The target is a bacterial protein-tyrosine-phosphatase.

Target sequence: MPAVLFVCMGNICRSPTAEGVFRERVRASGLGEAIHTDSAGTHDYHIGKRPDPRSHTEAQSRGVDISDLRARQVDSHDFEFFDYLLAMDEANYDWLIAEAPSALRARIHPFLRFAPDVPERWVPDPYFGGDAGFRHVFDLVEAASDGLLAELCQRYSLV

Starting minibinder: MSELEKVLEDIPFLLYQARYQIKFRARKVKEDPSDDNREKAIEAVEEYARIKERLFERLAEVLRQ

Predicted structure:
Amino acid sequence: MPAVLFVCMGNICRSPTAEGVFRERVRASGLGEAIHTDSAGTHDYHIGKRPDPRSHTEAQSRGVDISDLRARQVDSHDFEFFDYLLAMDEANYDWLIAEAPSALRARIHPFLRFAPDVPERWVPDPYFGGDAGFRHVFDLVEAASDGLLAELCQRYSLV
Amino acid sequence: MSELEKVLEDIPFLLYQARYQIKFRARKVKEDPSDDNREKAIEAVEEYARIKERLFERLAEVLRQ
């Protein structure tokens, strides 16, 4: 059963958005029992907090429920448990590479690698972007979620 | 939670995140002192200044209500 971890710094905006969107894609495809999905932060600032209300509002408008999610920090077990650790931005990627055992670094990817048709390489922090910033993050996350699901289905022969 | 409390709770994380970008870019310059890495480090410093300004503006806005 493939396991996927979405990672940003605080685990309240970008990575819980990615977890929620991807989880809904997996469920809608009938694969909820075949793919494990989670998110975490590189830092401990927000441990235990709910997602940012603006992320929650945009998710809700798209039929995605993230109200059950709570922030946590990446721990050493995550590198061994998750087959894919997906970095939202370049600093997240660098942090994961530095923390990972060298043999497991191949599991770490930029999330937008799975959205090759978008011009962005990294998911921007939406904090100061208003409603449009949060919509943009969701658009990127949806595109990358579709590509990631296709990758997992092909690689693990899922139906 | 009041709007003021929310902004005050956000400030330490947002400033830490912006400073973390500066530290990240400074390390890249130390490893490879190319023009590209130096430009990205300068951009991170400039972004830190912009974030501080936006946070002060947001606090003032909330307090005027």

All structures and outcomes here are computed, not measured.

The first variant makes three changes in the binder's first helix: Pro12→Gly, Tyr20→Phe and Gln21→Tyr. Pro12 grazes target Tyr45, Tyr20 rests on target Met9, His43 and Ala91, and Gln21 just reaches target Asp89 and Ala91. Predicted binding improves greatly, and this becomes the baseline. Gly12 and Phe20 keep the old contacts, Tyr21 settles against Ala91, and binder Glu9 gains a salt bridge to target Lys49. Removing a proline may relax the helix, and the new ring may fill space, but their contributions cannot be separated.

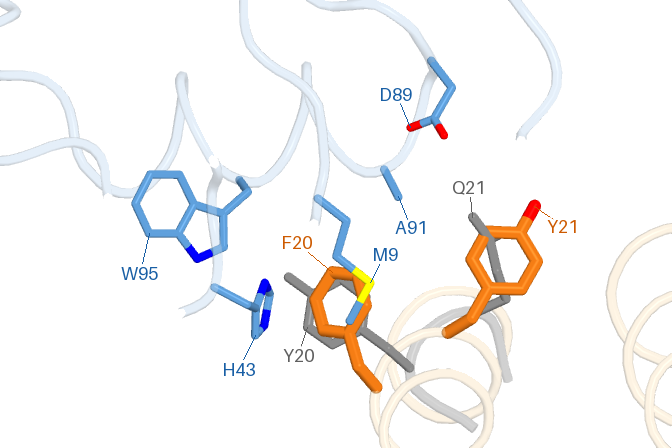
Tyr20→Phe and Gln21→Tyr (old side chains gray, new orange) beside target Met9, His43, Asp89, Ala91 and Trp95 (blue). Only one of the repeated predictions is pictured each time, with dashes for its possible hydrogen bonds; some don't hold up in repeat predictions, and the text doesn't count them.

Phe24→Tyr adds a hydroxyl to a ring lying against target Glu90, Ala91 and Asp94. This variant is no different from the baseline in predicted binding and is set aside. Tyr24 hydrogen-bonds to Asp94 but loses the packing against Glu90, perhaps an even trade.

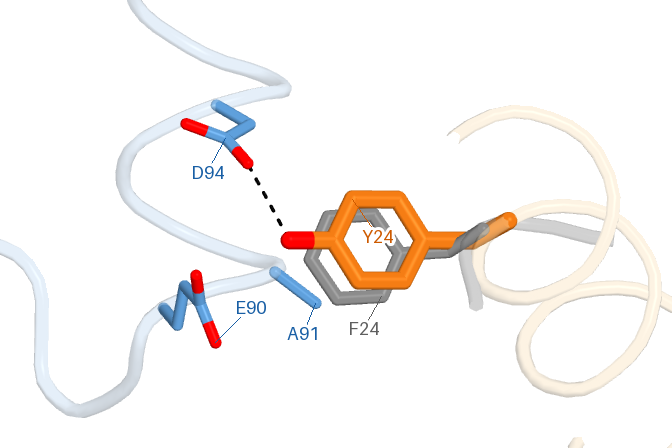
Phe24→Tyr with target Glu90, Ala91 and Asp94.

Phe13→Trp enlarges a residue that sits among target Tyr45, His46, Tyr127 and Phe128, with a backbone hydrogen bond to Tyr45. The change boosts predicted binding and is kept. Trp13 retains those contacts and also reaches target Met9 and Gly10, so the indole probably fills this aromatic site more completely. Binder Tyr21 also picks up hydrogen bonds to target Arg14 and Asp89.

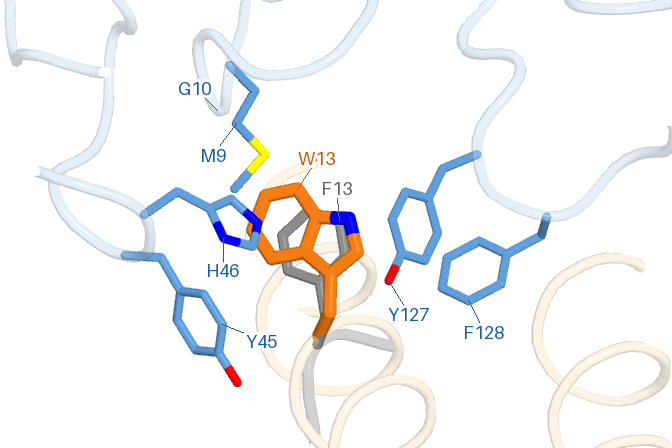
Phe13→Trp among target Met9, Gly10, Tyr45, His46, Tyr127 and Phe128.

Tyr21→Ile comes with Ile51→Met. Besides making those hydrogen bonds, Tyr21 touches target Met9 and Ala91, while Ile51, on the second helix, meets target Phe128. With both changes in, predicted affinity holds, and the baseline stays. Met51 still meets Phe128, but Ile21 only brushes Ala91. The tyrosine's polar network apparently adds little net benefit, unless the methionine compensates for its loss.

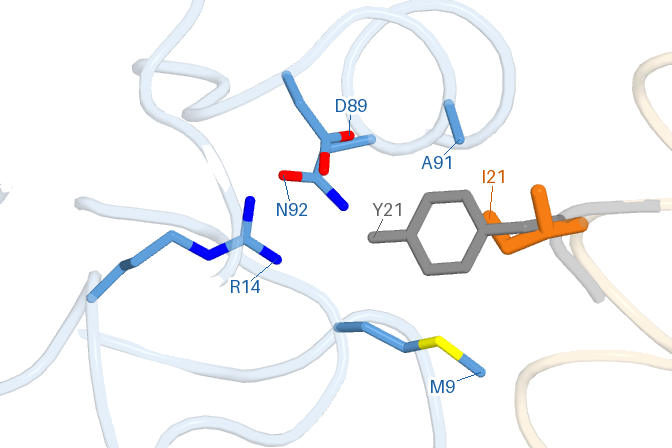
Tyr21→Ile near target Met9, Arg14, Asp89 and Ala91.

Leu14→Gly and Phe24→His alter a leucine touching target Phe128 and the ring over target Glu90, Ala91 and Asp94. Modelled binding worsens sharply, and neither is kept. His24 preserves the packing and adds a hydrogen bond to Asp94, whereas Gly14 hardly reaches the target and binder Trp13 loses Phe128. Glycine is the likelier culprit, since it removes hydrophobic surface and tends to loosen a helix, though it is not tested alone.

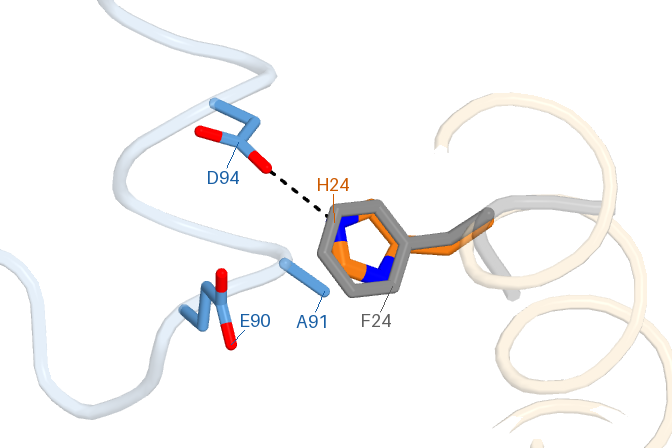
Phe24→His with target Glu90, Ala91 and Asp94.

The next variant combines Glu9→Asp, Trp13→Phe and Leu14→Phe. Glu9 pairs with target Lys49, Trp13 occupies the aromatic site, and Leu14 leans on target Phe128. It is predicted to be a much weaker binder than the baseline and is dropped. Asp9 loses the salt bridge, Phe13 gives up target Met9 and Gly10, and Phe14 stays against Phe128. Undoing the favorable tryptophan probably explains part of the loss, and the other changes may add to it.

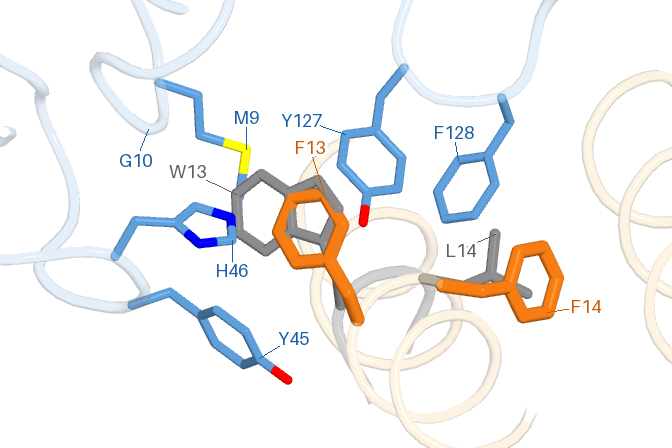
Trp13→Phe and Leu14→Phe among target Met9, Gly10, Tyr45, His46, Tyr127 and Phe128.

Glu9→Asp returns alongside Arg54→Gln, changing the partner of target Lys49 and a second-helix arginine that hydrogen-bonds to the backbone of target Phe128. The pair does not appreciably alter computed binding and is not adopted. Neither new residue holds a steady contact, and binder Tyr21 loses its bonds to target Arg14 and Asp89. These polar links seem dispensable, which points to positions 13 and 14 as the source of the preceding loss.

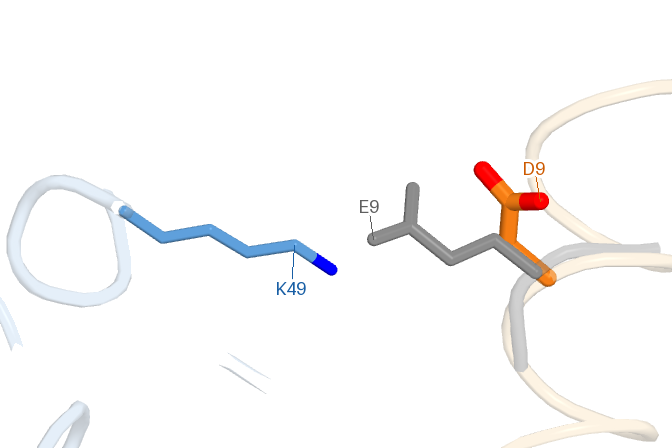
Glu9→Asp with target Lys49.

Asp10→Ile, Arg25→Asn and Ile51→Thr span both helices. Asp10 lies against target Tyr127 and hydrogen-bonds to it, Arg25 forms a salt bridge with target Glu90, and Ile51 touches target Phe128. With these in place, predicted affinity falls steeply, and the variant is discarded. The binder cannot be placed reliably, so there are no new contacts to interpret. Disturbing three separate attachments at once may be too much.

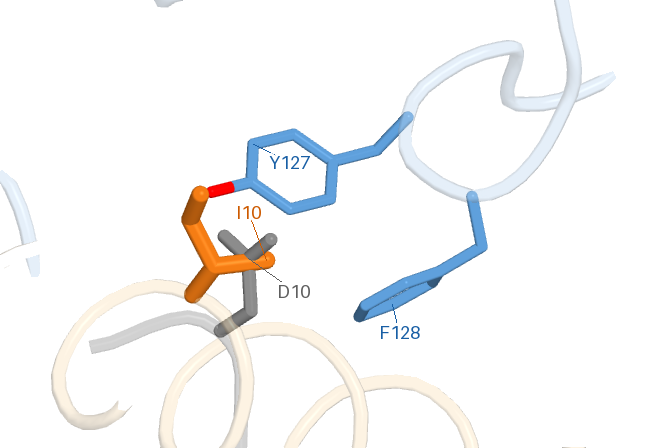
Asp10→Ile near target Tyr127 and Phe128, with the variant laid onto the earlier design's pose.

Tyr16→Ala and Phe24→Asn replace two rings, the first lying on target Met9, His43 and Tyr45, the second on target Glu90, Ala91 and Asp94. Predicted binding improves, and both enter the baseline. Ala16 only grazes Met9, while Asn24 touches Ala91 and hydrogen-bonds to Asp94. Elsewhere, binder Glu9 gains a backbone hydrogen bond with target Tyr45, and binder Asp10 and Gln17 reach target Phe128. Less bulk may let the helix seat better, although neither change can take the credit alone.

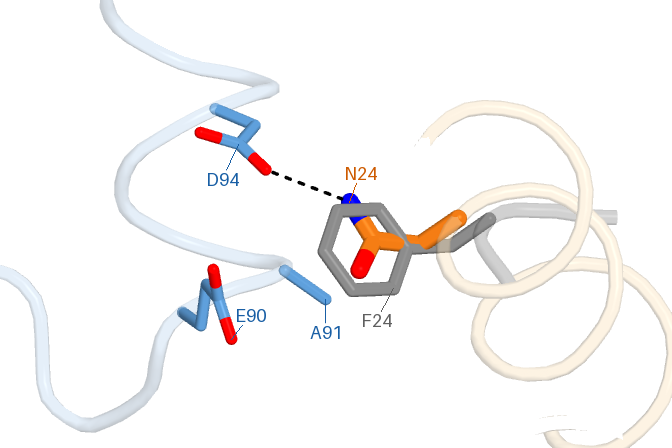
Phe24→Asn with target Glu90, Ala91 and Asp94.

Trp13→Val and Arg54→Trp change the indole in the aromatic site and the arginine bonded to target Phe128's backbone. This variant is a weaker predicted binder than the baseline and is left behind. Val13 keeps only target Tyr127 and Phe128, and Trp54 finds no lasting partner. Since losing the arginine is tolerated in an earlier variant, the likelier cause is valine's failure to reach target Met9, Gly10, Tyr45 and His46.

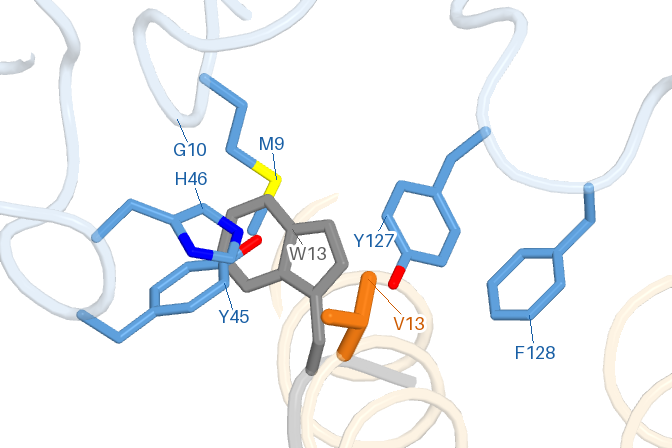
Trp13→Val among target Met9, Gly10, Tyr45, His46, Tyr127 and Phe128.

Met1→Gln and Arg58→His affect the binder's N-terminus and second helix, at positions without steady target contacts. They leave modelled binding essentially unaltered and are not retained. The new residues make no steady contacts either, which presumably explains the indifference.

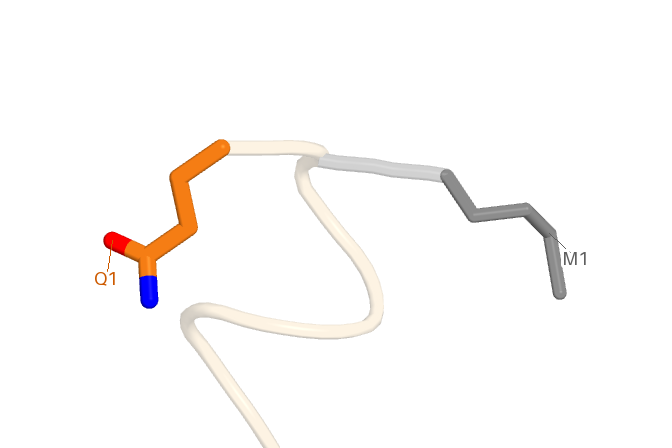
Met1→Gln, with the old binder laid onto the new pose and no target residue close enough to draw.

Asn24→Leu puts a similarly sized nonpolar side chain in place of the amide that touches target Ala91 and bonds to target Asp94. Expected affinity falls markedly, so Asn24 stays. Leu24 contacts target Ala91 and Trp95 but cannot make the hydrogen bond, and farther along the helix binder Asp10 and Trp13 lose target Phe128. The missing bond is unlikely to be the whole story, since phenylalanine without it does as well as tyrosine with it. Leucine may also shift how the helix sits.

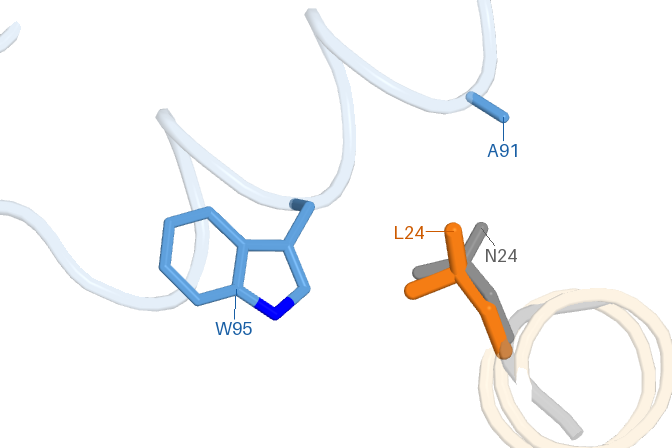
Asn24→Leu near target Ala91 and Trp95, with the old binder laid onto the new pose.

Gln17→Lys introduces a charge where glutamine hydrogen-bonds to target Asp125 and touches target Met9 and Phe128. Predicted binding holds, and the baseline keeps glutamine. Lys17 forms a salt bridge with Asp125 and lies along target Met9, Tyr127 and Phe128. Either long side chain with a polar tip seems to serve, the cost of desolvating lysine perhaps offsetting its charge pairing.

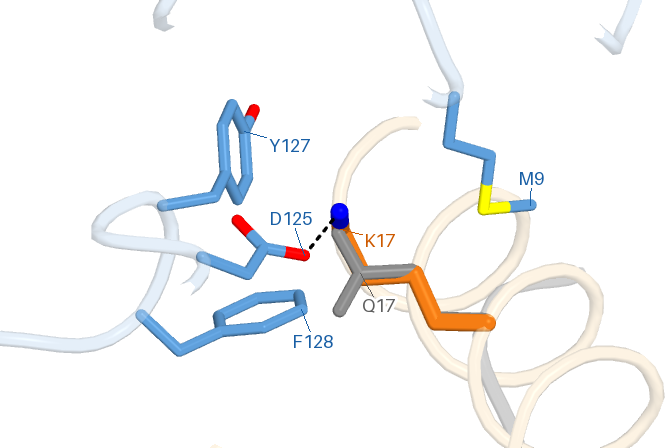
Gln17→Lys with target Met9, Asp125, Tyr127 and Phe128.

Phe20→Tyr restores the starting residue at a position now touching target Met9, His43, Ala91 and Trp95. The variant is about equal to the baseline in computed binding and is not carried forward. Tyr20 keeps that packing and adds hydrogen bonds to target Asn92 and the backbone of Ala91 and Asn92. The ring probably does the work, with the new bonds merely replacing ones to water.

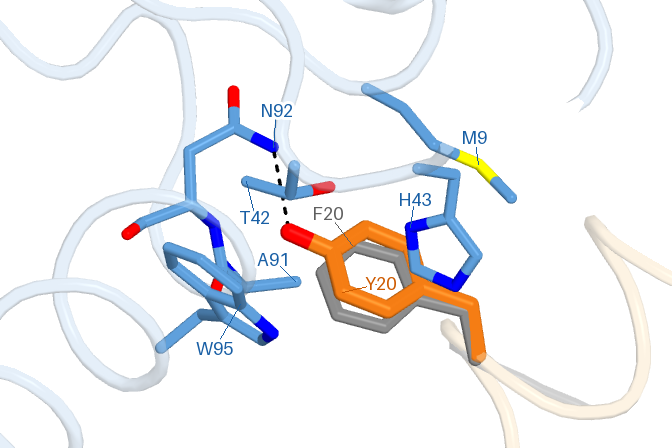
Phe20→Tyr among target Met9, His43, Ala91, Asn92 and Trp95.

Asp10→Trp replaces the small acid that hydrogen-bonds to target Tyr127 and nestles against it and target Phe128. The change reduces predicted binding, so Asp10 remains. Despite its size, Trp10 only skims both rings, and the hydrogen bond is gone. This spot appears to suit a short hydrogen-bond acceptor better than extra aromatic surface.

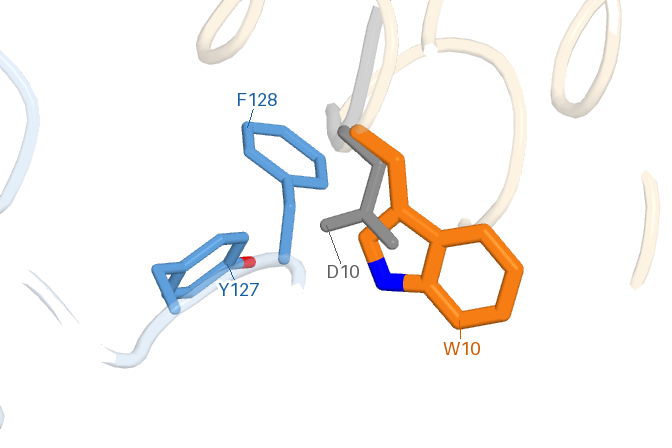
Asp10→Trp with target Tyr127 and Phe128.

Gln17→Ile and Phe20→Leu change the partner of target Asp125 and the ring against target Met9, His43, Ala91 and Trp95. With both in the binder, modelled affinity falls sharply, and the baseline stands. Ile17 still touches target Met9 and Phe128, but neither it nor binder Tyr21 bonds to Asp125, and Leu20 falls short of Trp95. Stranding the carboxylate, losing the ring, or both could be responsible.

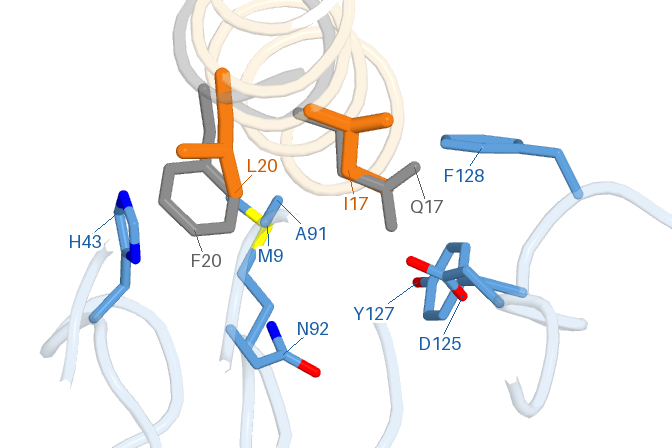
Gln17→Ile and Phe20→Leu near target Met9, His43, Ala91, Asp125 and Phe128.

The best design carries Pro12→Gly, Phe13→Trp, Tyr16→Ala, Tyr20→Phe, Gln21→Tyr and Phe24→Asn. Its interface is modelled with confidence, and it is predicted to bind far better than the start.

Final sequence: MSELEKVLEDIGWLLAQARFYIKNRARKVKEDPSDDNREKAIEAVEEYARIKERLFERLAEVLRQ

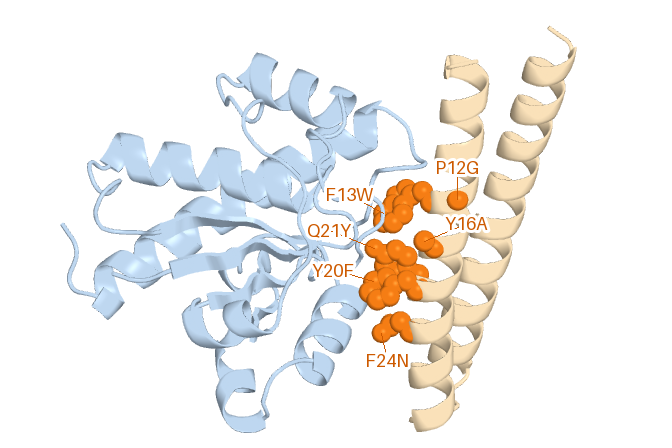
The final complex, with the target pale blue, the binder pale orange and side chains that differ from the start as orange spheres.

For this target, the predictions favor a binder whose first helix carries most of the interface. The clearest preference is tryptophan at binder position 13, spanning target Met9, Gly10, Tyr45, His46, Tyr127 and Phe128. They also favor aspartate at 10 for target Tyr127, glutamine or lysine at 17 for target Asp125, phenylalanine or tyrosine at 20, and asparagine at 24 for target Asp94. Support for a non-proline residue at 12, leucine at 14, alanine at 16 and tyrosine at 21 comes only from combined changes. The same is true of keeping binder Arg25 opposite target Glu90 and a hydrophobic residue at 51 against target Phe128.

The predictions argue against shrinking binder position 13, placing tryptophan at 10 or leucine at 24 and, less certainly, putting glycine at 14 or aliphatic residues at 17 and 20. Adding a hydrogen bond or salt bridge where a side chain already fits brings little predicted gain.